# Shaping a minibinder against a BsuPI domain protein

Target, an intracellular proteinase inhibitor BsuPI domain-containing protein: MALVGTLDLLTNPDRVSFAFTVENDGDEPVTLSFRDARTADFVVLDGEDERWRWSDEKVFAQMLRSTELVPGDAVTYDGEWSEPEPGTYTAVAILEAEELDCEARAAFSV

Starting minibinder, 87 residues: GEDYEAGFELDLKNKTARLRVYDPDGEEVYDLRANRVELDDDTLILFFDGFELEFDVEFEGNAIIVYAEDQLRPFGVTDETIVLVRR

Backbone model:
């Protein structure tokens, strides 16, 4: 498996910003294919319970798109949780490419 | 390729939007954020820094059909409609 994900967060009382970086650590090009405008998703877990999902309150254009990620290249996807409830959580960033899995997790408090 | 594609994301709760435009090779050529959105039964207005885009829309089931041809042609997008759906 060639894709490596990392998740960086910036927290403050009125928002949490997510930056999910997907890097091709392999030695072959990887094609990322998407079936709509959603390229990544972000989930906030309270323990095992899904408290919030970035895509839940959104609509996305239906489109087919692909791009190539050559060895050593990375792409960063971003998201934001506005007006978060205070608490301690786990963030999960998920690549929404067809037939490829990449996730990253980070603990945080807000 | 002369047909660009619009990646359209609309946040219905926070009234924000993101418009990305991709060239035929899949390269992102525009990434525009609207921090104010107005949506009613037949009109969608996106407010960007320094300009606005206004679209006729129709609601159909869980989809919003955006009539985009006139407003997005300057960005190279020639689709008559863009269909927005919940995931």

The site centers on the target strand K58–A61. Binder strands 1 and 7 form backbone hydrogen bonds along this stretch, while strands 2 and 3 reach target D78. Residues labelled "target" belong to the target, and all others to the binder.

The structures here are computed, so read every effect on binding as a prediction rather than a measurement.

## The paired strands and their flanks

Mutant 1 is N14->S/R87->W. N14, in a loop, grazes target S82, and the terminal R87 lies against target R38 despite their like charges. What happens to binding with these mutations?

Result: Binding probably deteriorates sharply. No reliable bound arrangement emerges. Removing a repulsion looks attractive, but arginine may suit a patch that also holds target D36 and E96. N14->S could equally be responsible.

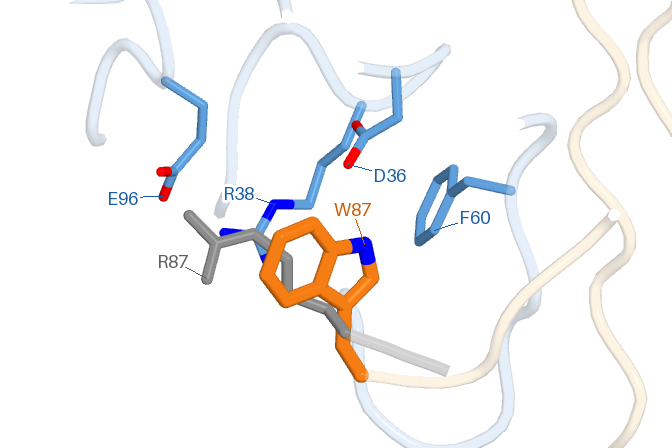
R87->W near target D36, R38, F60 and E96, with the old side chain gray, the new one orange and target residues blue. These views use one predicted model apiece and draw its polar contacts as dashes; the text goes by what most predictions agree on, which may be fewer bonds.

Mutant 2 is G7->V/L10->I/R18->L. G7 brushes target A37 and M63, L10 pairs with and rests against target V59, and R18 forms a salt bridge with target D78. Do these mutations undermine what the parent sequence does well?

Result: Yes, they are predicted to undermine it severely. The binder finds no convincing placement. Leucine cannot keep the salt bridge, and valine may crowd the space around position 7.

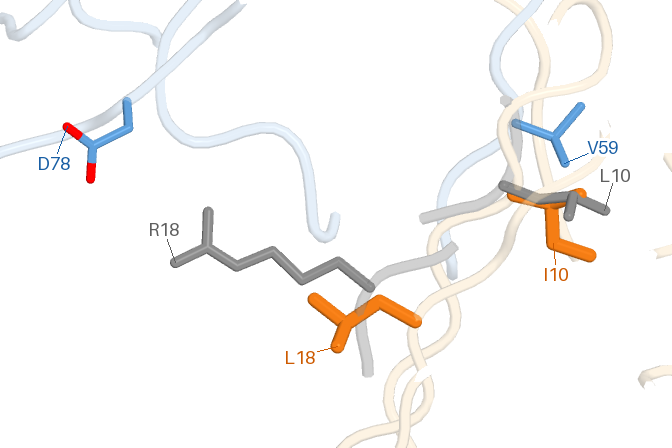
L10->I/R18->L with target V59 and D78.

Mutant 3 is F8->L/L10->V, both in strand 1. Their backbones hydrogen-bond to target A61 and V59 respectively, and L10 also leans on that valine. Is this a gain, a loss or neutral for binding?

Result: A predicted gain, and this becomes the parent sequence. The contacts at both positions persist, and L12 now touches target V59. Smaller hydrophobic side chains may let the strands settle together, though neither mutation is tested alone.

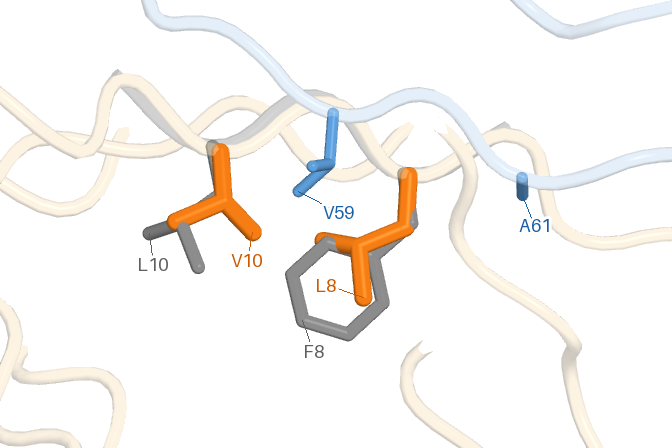
F8->L/L10->V with target V59 and A61.

Mutant 4 is A6->M/D11->W, also in strand 1. A6 skims target A61 and M63, while D11 lies against target K58 in a salt bridge. Where does this mutant stand relative to the parent sequence?

Result: Far behind in predicted binding, with no dependable complex. Tryptophan cannot complement the lysine's charge, a plausible cause, although the added bulk of methionine may contribute.

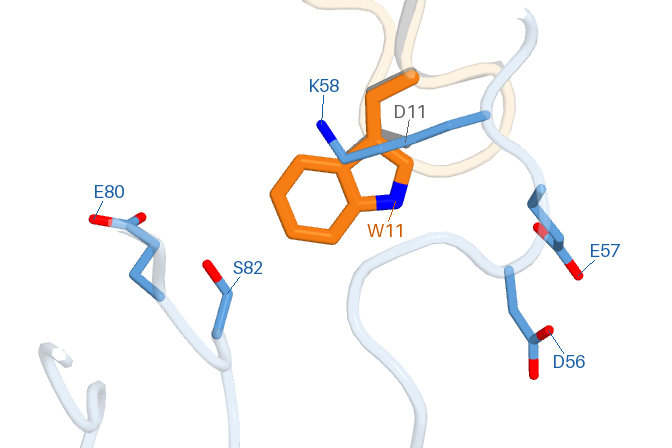
D11->W among target D56, E57, K58, E80 and S82.

Mutant 5 is E9->W/D11->E/Y22->D. E9 rests on target W54 and F60, D11 pairs with target K58, and Y22 in strand 2 meets target M63 and R65. What happens to binding?

Result: It probably falls steeply. The modelled placement is uncertain. Tryptophan may not fit beside the target's aromatic rings, and aspartate gives up tyrosine's broad surface. Even D11->E, which keeps the charge, alters its reach.

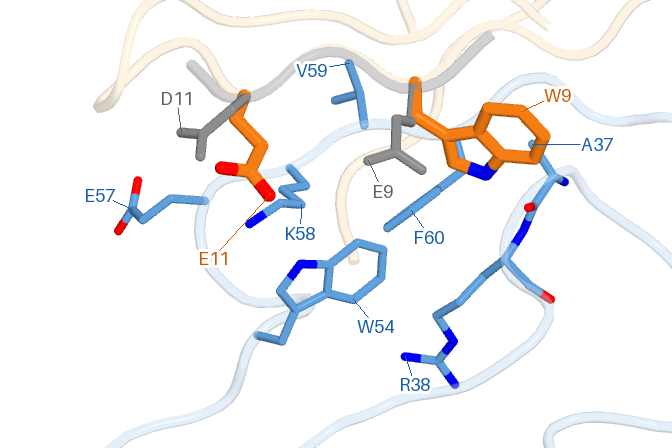
E9->W/D11->E laid onto the parent sequence's pose, near target W54, K58 and F60.

Mutant 6 is L8->Y/L84->Y. The L8 backbone bonds to target A61, and L84 in strand 7 nestles against target V59, F60 and A61. Does this pair undermine the parent sequence?

Result: Yes, predicted binding suffers greatly, and no clear docking remains. Tyrosines are probably too bulky or polar for these closely paired strands.

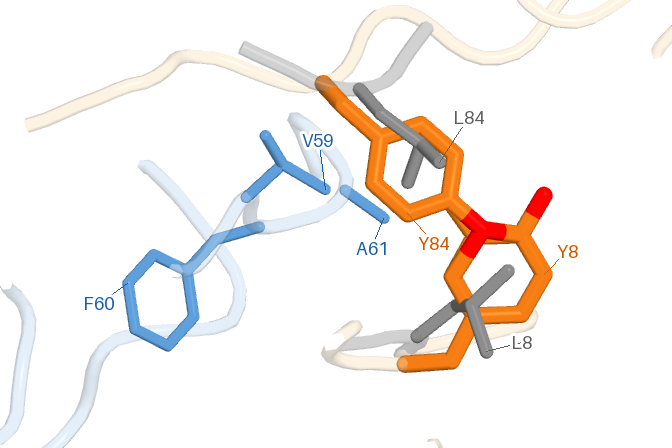
L8->Y/L84->Y with target V59, F60 and A61.

## Around target Q62 to T67

Mutant 7 is E5->L/D25->A/G26->D. The old contacts are all faint: E5 in strand 1 with target M63, loop residue D25 with target S66, and G26 with target R65, S66 and T67. Gain, loss or neutral?

Result: A computed gain, and all three mutations carry forward. L5 settles against target M63. D26 forms a salt bridge with target R65 and a hydrogen bond with target T67, while A25 makes no lasting contact. The hydrophobic match and the repositioned acid may both help.

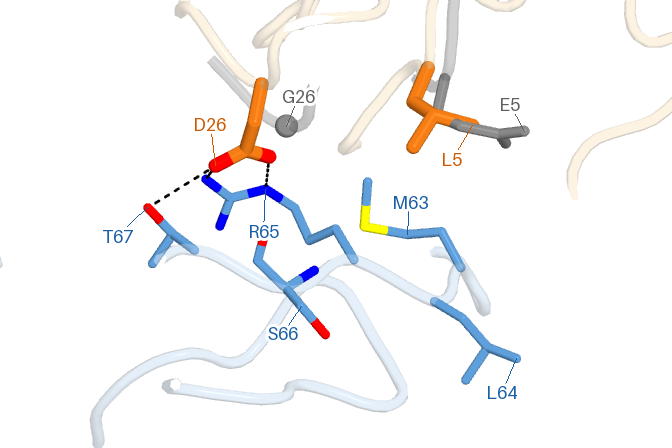
E5->L/G26->D with target M63, R65 and T67.

Mutant 8 is L5->F/V83->K. L5 contacts target M63, and V83 in strand 7 shares a backbone hydrogen bond with target Q62. Where does this mutant stand against the parent sequence?

Result: Behind it in predicted binding. K83 keeps the backbone bond and adds packing against target Q62, but F5 has no stable partner. D26 trades its contacts with target T67 and its salt bridge for a bond to the backbone of target S66. These losses apparently outweigh the additions.

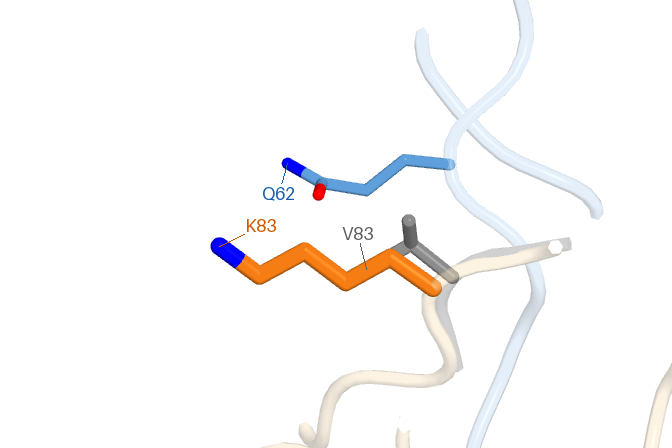
V83->K beside target Q62.

## Strand 7 and the region around target F60

Mutant 9 is D3->N/G7->A/V85->W. D3, in a loop, has no persistent target contact, and G7 grazes target A37 and M63. V85 pairs with the backbone of target F60 and touches target Q62. What happens to binding?

Result: It probably improves, and this becomes the parent sequence. W85 keeps valine's contacts and also touches and hydrogen-bonds to target D36. R87 gains a bond to the backbone of target R38 and sheds a like-charge contact with target R35, while Y22 leaves target M63. N3 and A7 add no contacts, but that does not establish tryptophan as the cause.

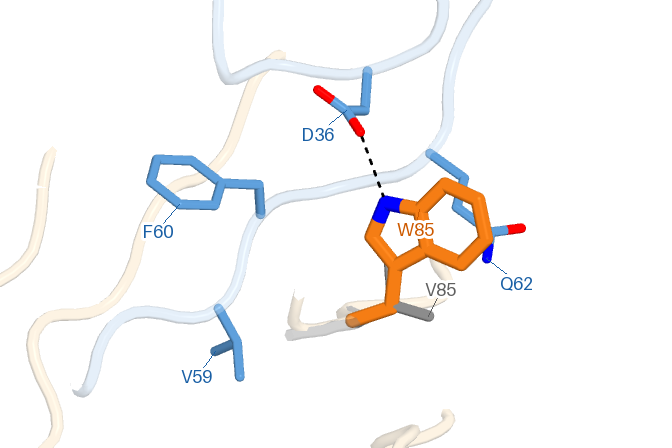
V85->W with target D36, F60 and Q62.

Mutant 10 is E9->F/Y22->I/I82->Q. E9 lies on target W54 and F60, Y22 on target R65, and I82 on target A61. Do these mutations undermine the parent sequence?

Result: Yes, heavily, according to the prediction. No trustworthy complex forms. As in mutant 5, an aromatic at position 9 accompanies the loss of Y22, so either could be responsible. Glutamine may also spoil a hydrophobic contact.

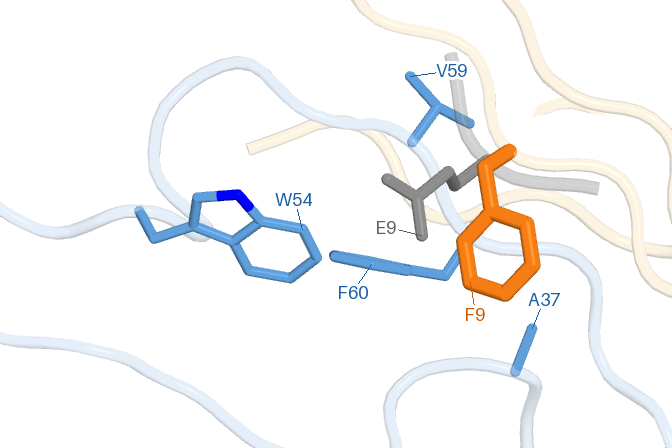
E9->F near target A37, W54, V59 and F60.

Mutant 11 is V83->T/W85->V. Both old residues touch target Q62 and make backbone bonds, and W85 also reaches target D36. Gain, loss or neutral?

Result: Neutral in predicted binding, so the parent sequence stays. Strand pairing survives, and A7 now rests on target M63. Position 85 loses target D36, and R87 loses its bond to the backbone of target R38. Tryptophan therefore seems dispensable, at least alongside T83.

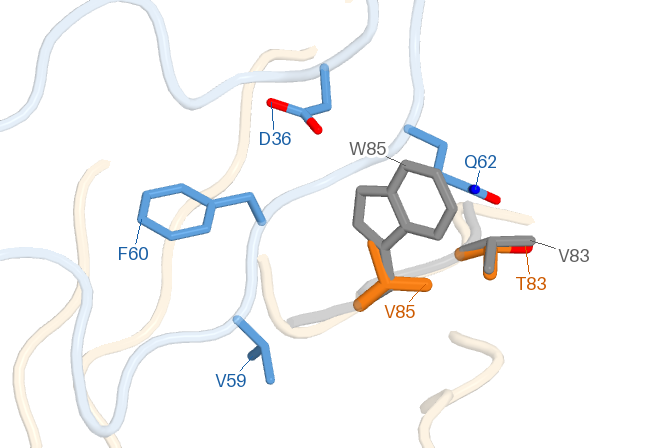
V83->T/W85->V with target D36, F60 and Q62.

Mutant 12 is D26->L/I82->E/R87->F. D26 engages target R65 and T67, and I82 touches target A61. R87 forms salt bridges with target D36 and E96 and bonds to the backbone of target R38. Where does this mutant stand?

Result: Far behind the parent sequence in expected binding. Its position on the target is unresolved. The likely cost is that salt-bridging residues turn hydrophobic while a hydrophobic contact acquires a charge.

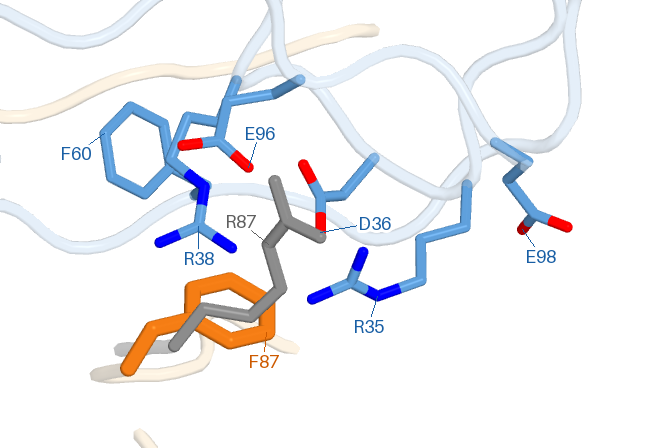
R87->F among target R35, D36, R38, E96 and E98.

Mutant 13 is K15->R/V83->T/W85->V. K15 in strand 2 has no regular target partner, V83 contacts target Q62, and W85 contacts target D36, F60 and Q62. What happens to binding?

Result: It probably stays level, and the parent sequence is kept. Contacts shift much as in mutant 11, though T83 retains only its backbone bond. R15 still does not engage the target, which may be why it matters little.

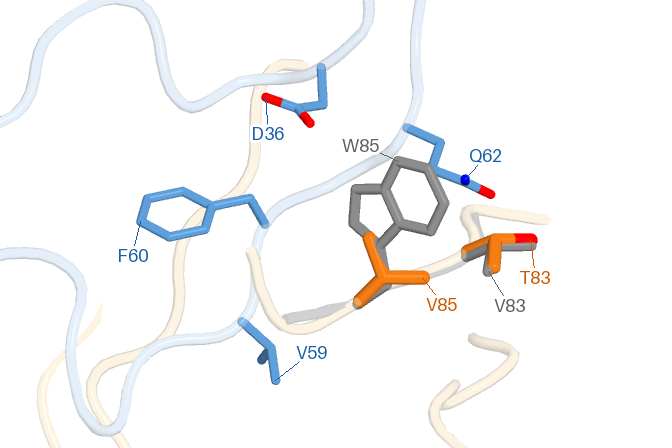
V83->T/W85->V beside target D36, V59, F60 and Q62.

## The central strands and neighboring loops

Mutant 14 is L8->M/Y22->F/L84->F. L8 pairs with target A61, Y22 leans on target R65, and L84 covers target V59 to A61. Do these mutations undermine the parent sequence?

Result: Yes, a large loss is predicted, with no well-defined binding mode. Together with mutant 6, this suggests that position 84 lacks room for a ring, although both mutants also replace L8, and the Y22 hydroxyl could matter here.

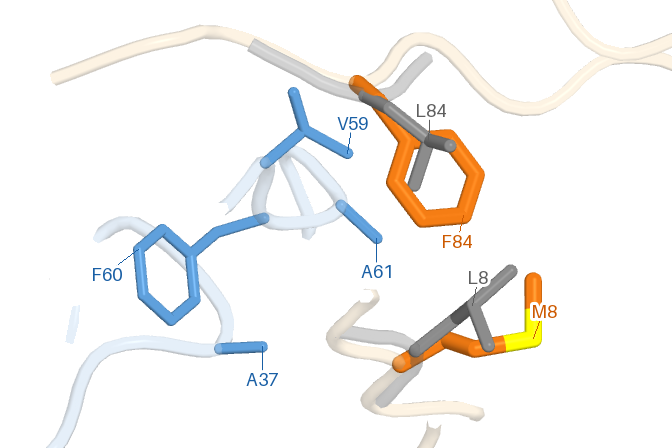
L8->M/L84->F with target A37, V59, F60 and A61.

Mutant 15 is A7->V/N14->T/R18->K. A7 lightly touches target A37 and M63, N14 has no consistent contact, and R18 pairs with target D78. Gain, loss or neutral?

Result: A large predicted loss. The binder cannot be placed reliably. Valine may crowd position 7, or lysine may lack arginine's reach and geometry. Mutant 2 also changes both positions, so their effects remain entangled.

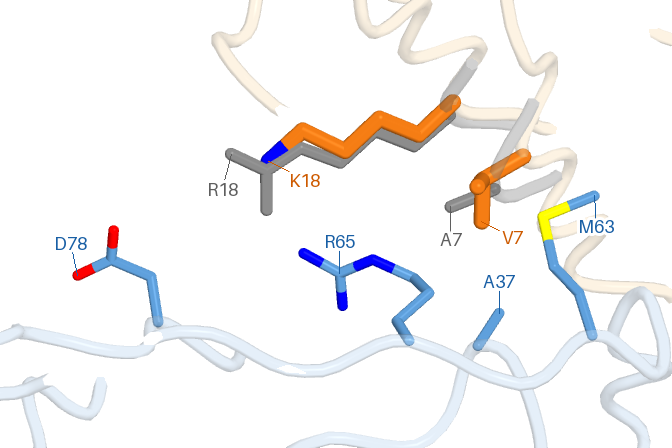
A7->V/R18->K with target A37, M63, R65 and D78.

Mutant 16 is A7->I/L12->V/D26->E. A7 skims target A37 and M63, loop residue L12 bonds to the backbone of target E57 and touches target V59, and D26 holds target R65 and T67. Where does this mutant stand?

Result: Far behind the parent sequence in modelled binding, without a credible docked structure. A branched side chain at position 7 is again suspect, but the shorter V12 or longer E26 may also miss its partners.

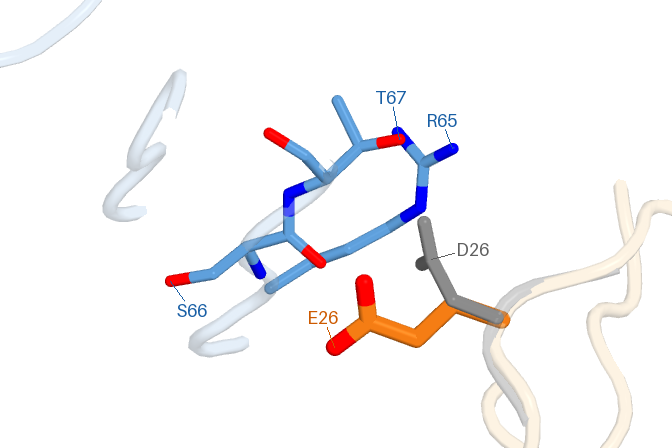
D26->E laid onto the parent sequence's pose, with target R65, S66 and T67.

## The whole interface

The best design is mutant 9, which carries D3->N/E5->L/G7->A/F8->L/L10->V/D25->A/G26->D/V85->W and is predicted to bind far better than the start.

Its sequence: GENYLAALEVDLKNKTARLRVYDPADEEVYDLRANRVELDDDTLILFFDGFELEFDVEFEGNAIIVYAEDQLRPFGVTDETIVLWRR

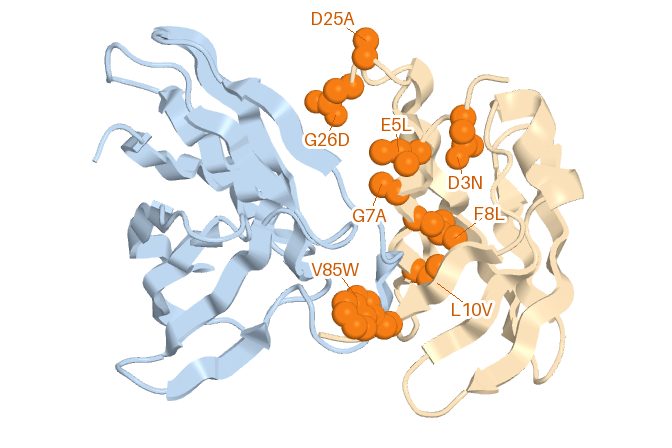
The final complex, with the target pale blue, the binder pale orange and side chains that differ from the start as orange spheres.

The predictions favor a binder that pairs with the backbone of target E57–Q62 through positions 8, 10, 12, 83 and 85. Moderate aliphatic side chains suit positions 5, 8, 10, 12, 82 and 84, with a small residue at 7. E9 lies against target W54 and F60, and Y22 against target R65. Positions 83 and 85 are more forgiving, accepting valine with tryptophan or threonine with valine.

Around this core, the predictions favor complementary charges: D11 for target K58, R18 and R33 for target D78, D26 for target R65, and R87 for target D36 and E96. They disfavor removing those charges, branching at 7, aromatics at 9 or 84, and polar residues at 82, though each of these warnings rests on mutants that change several positions together.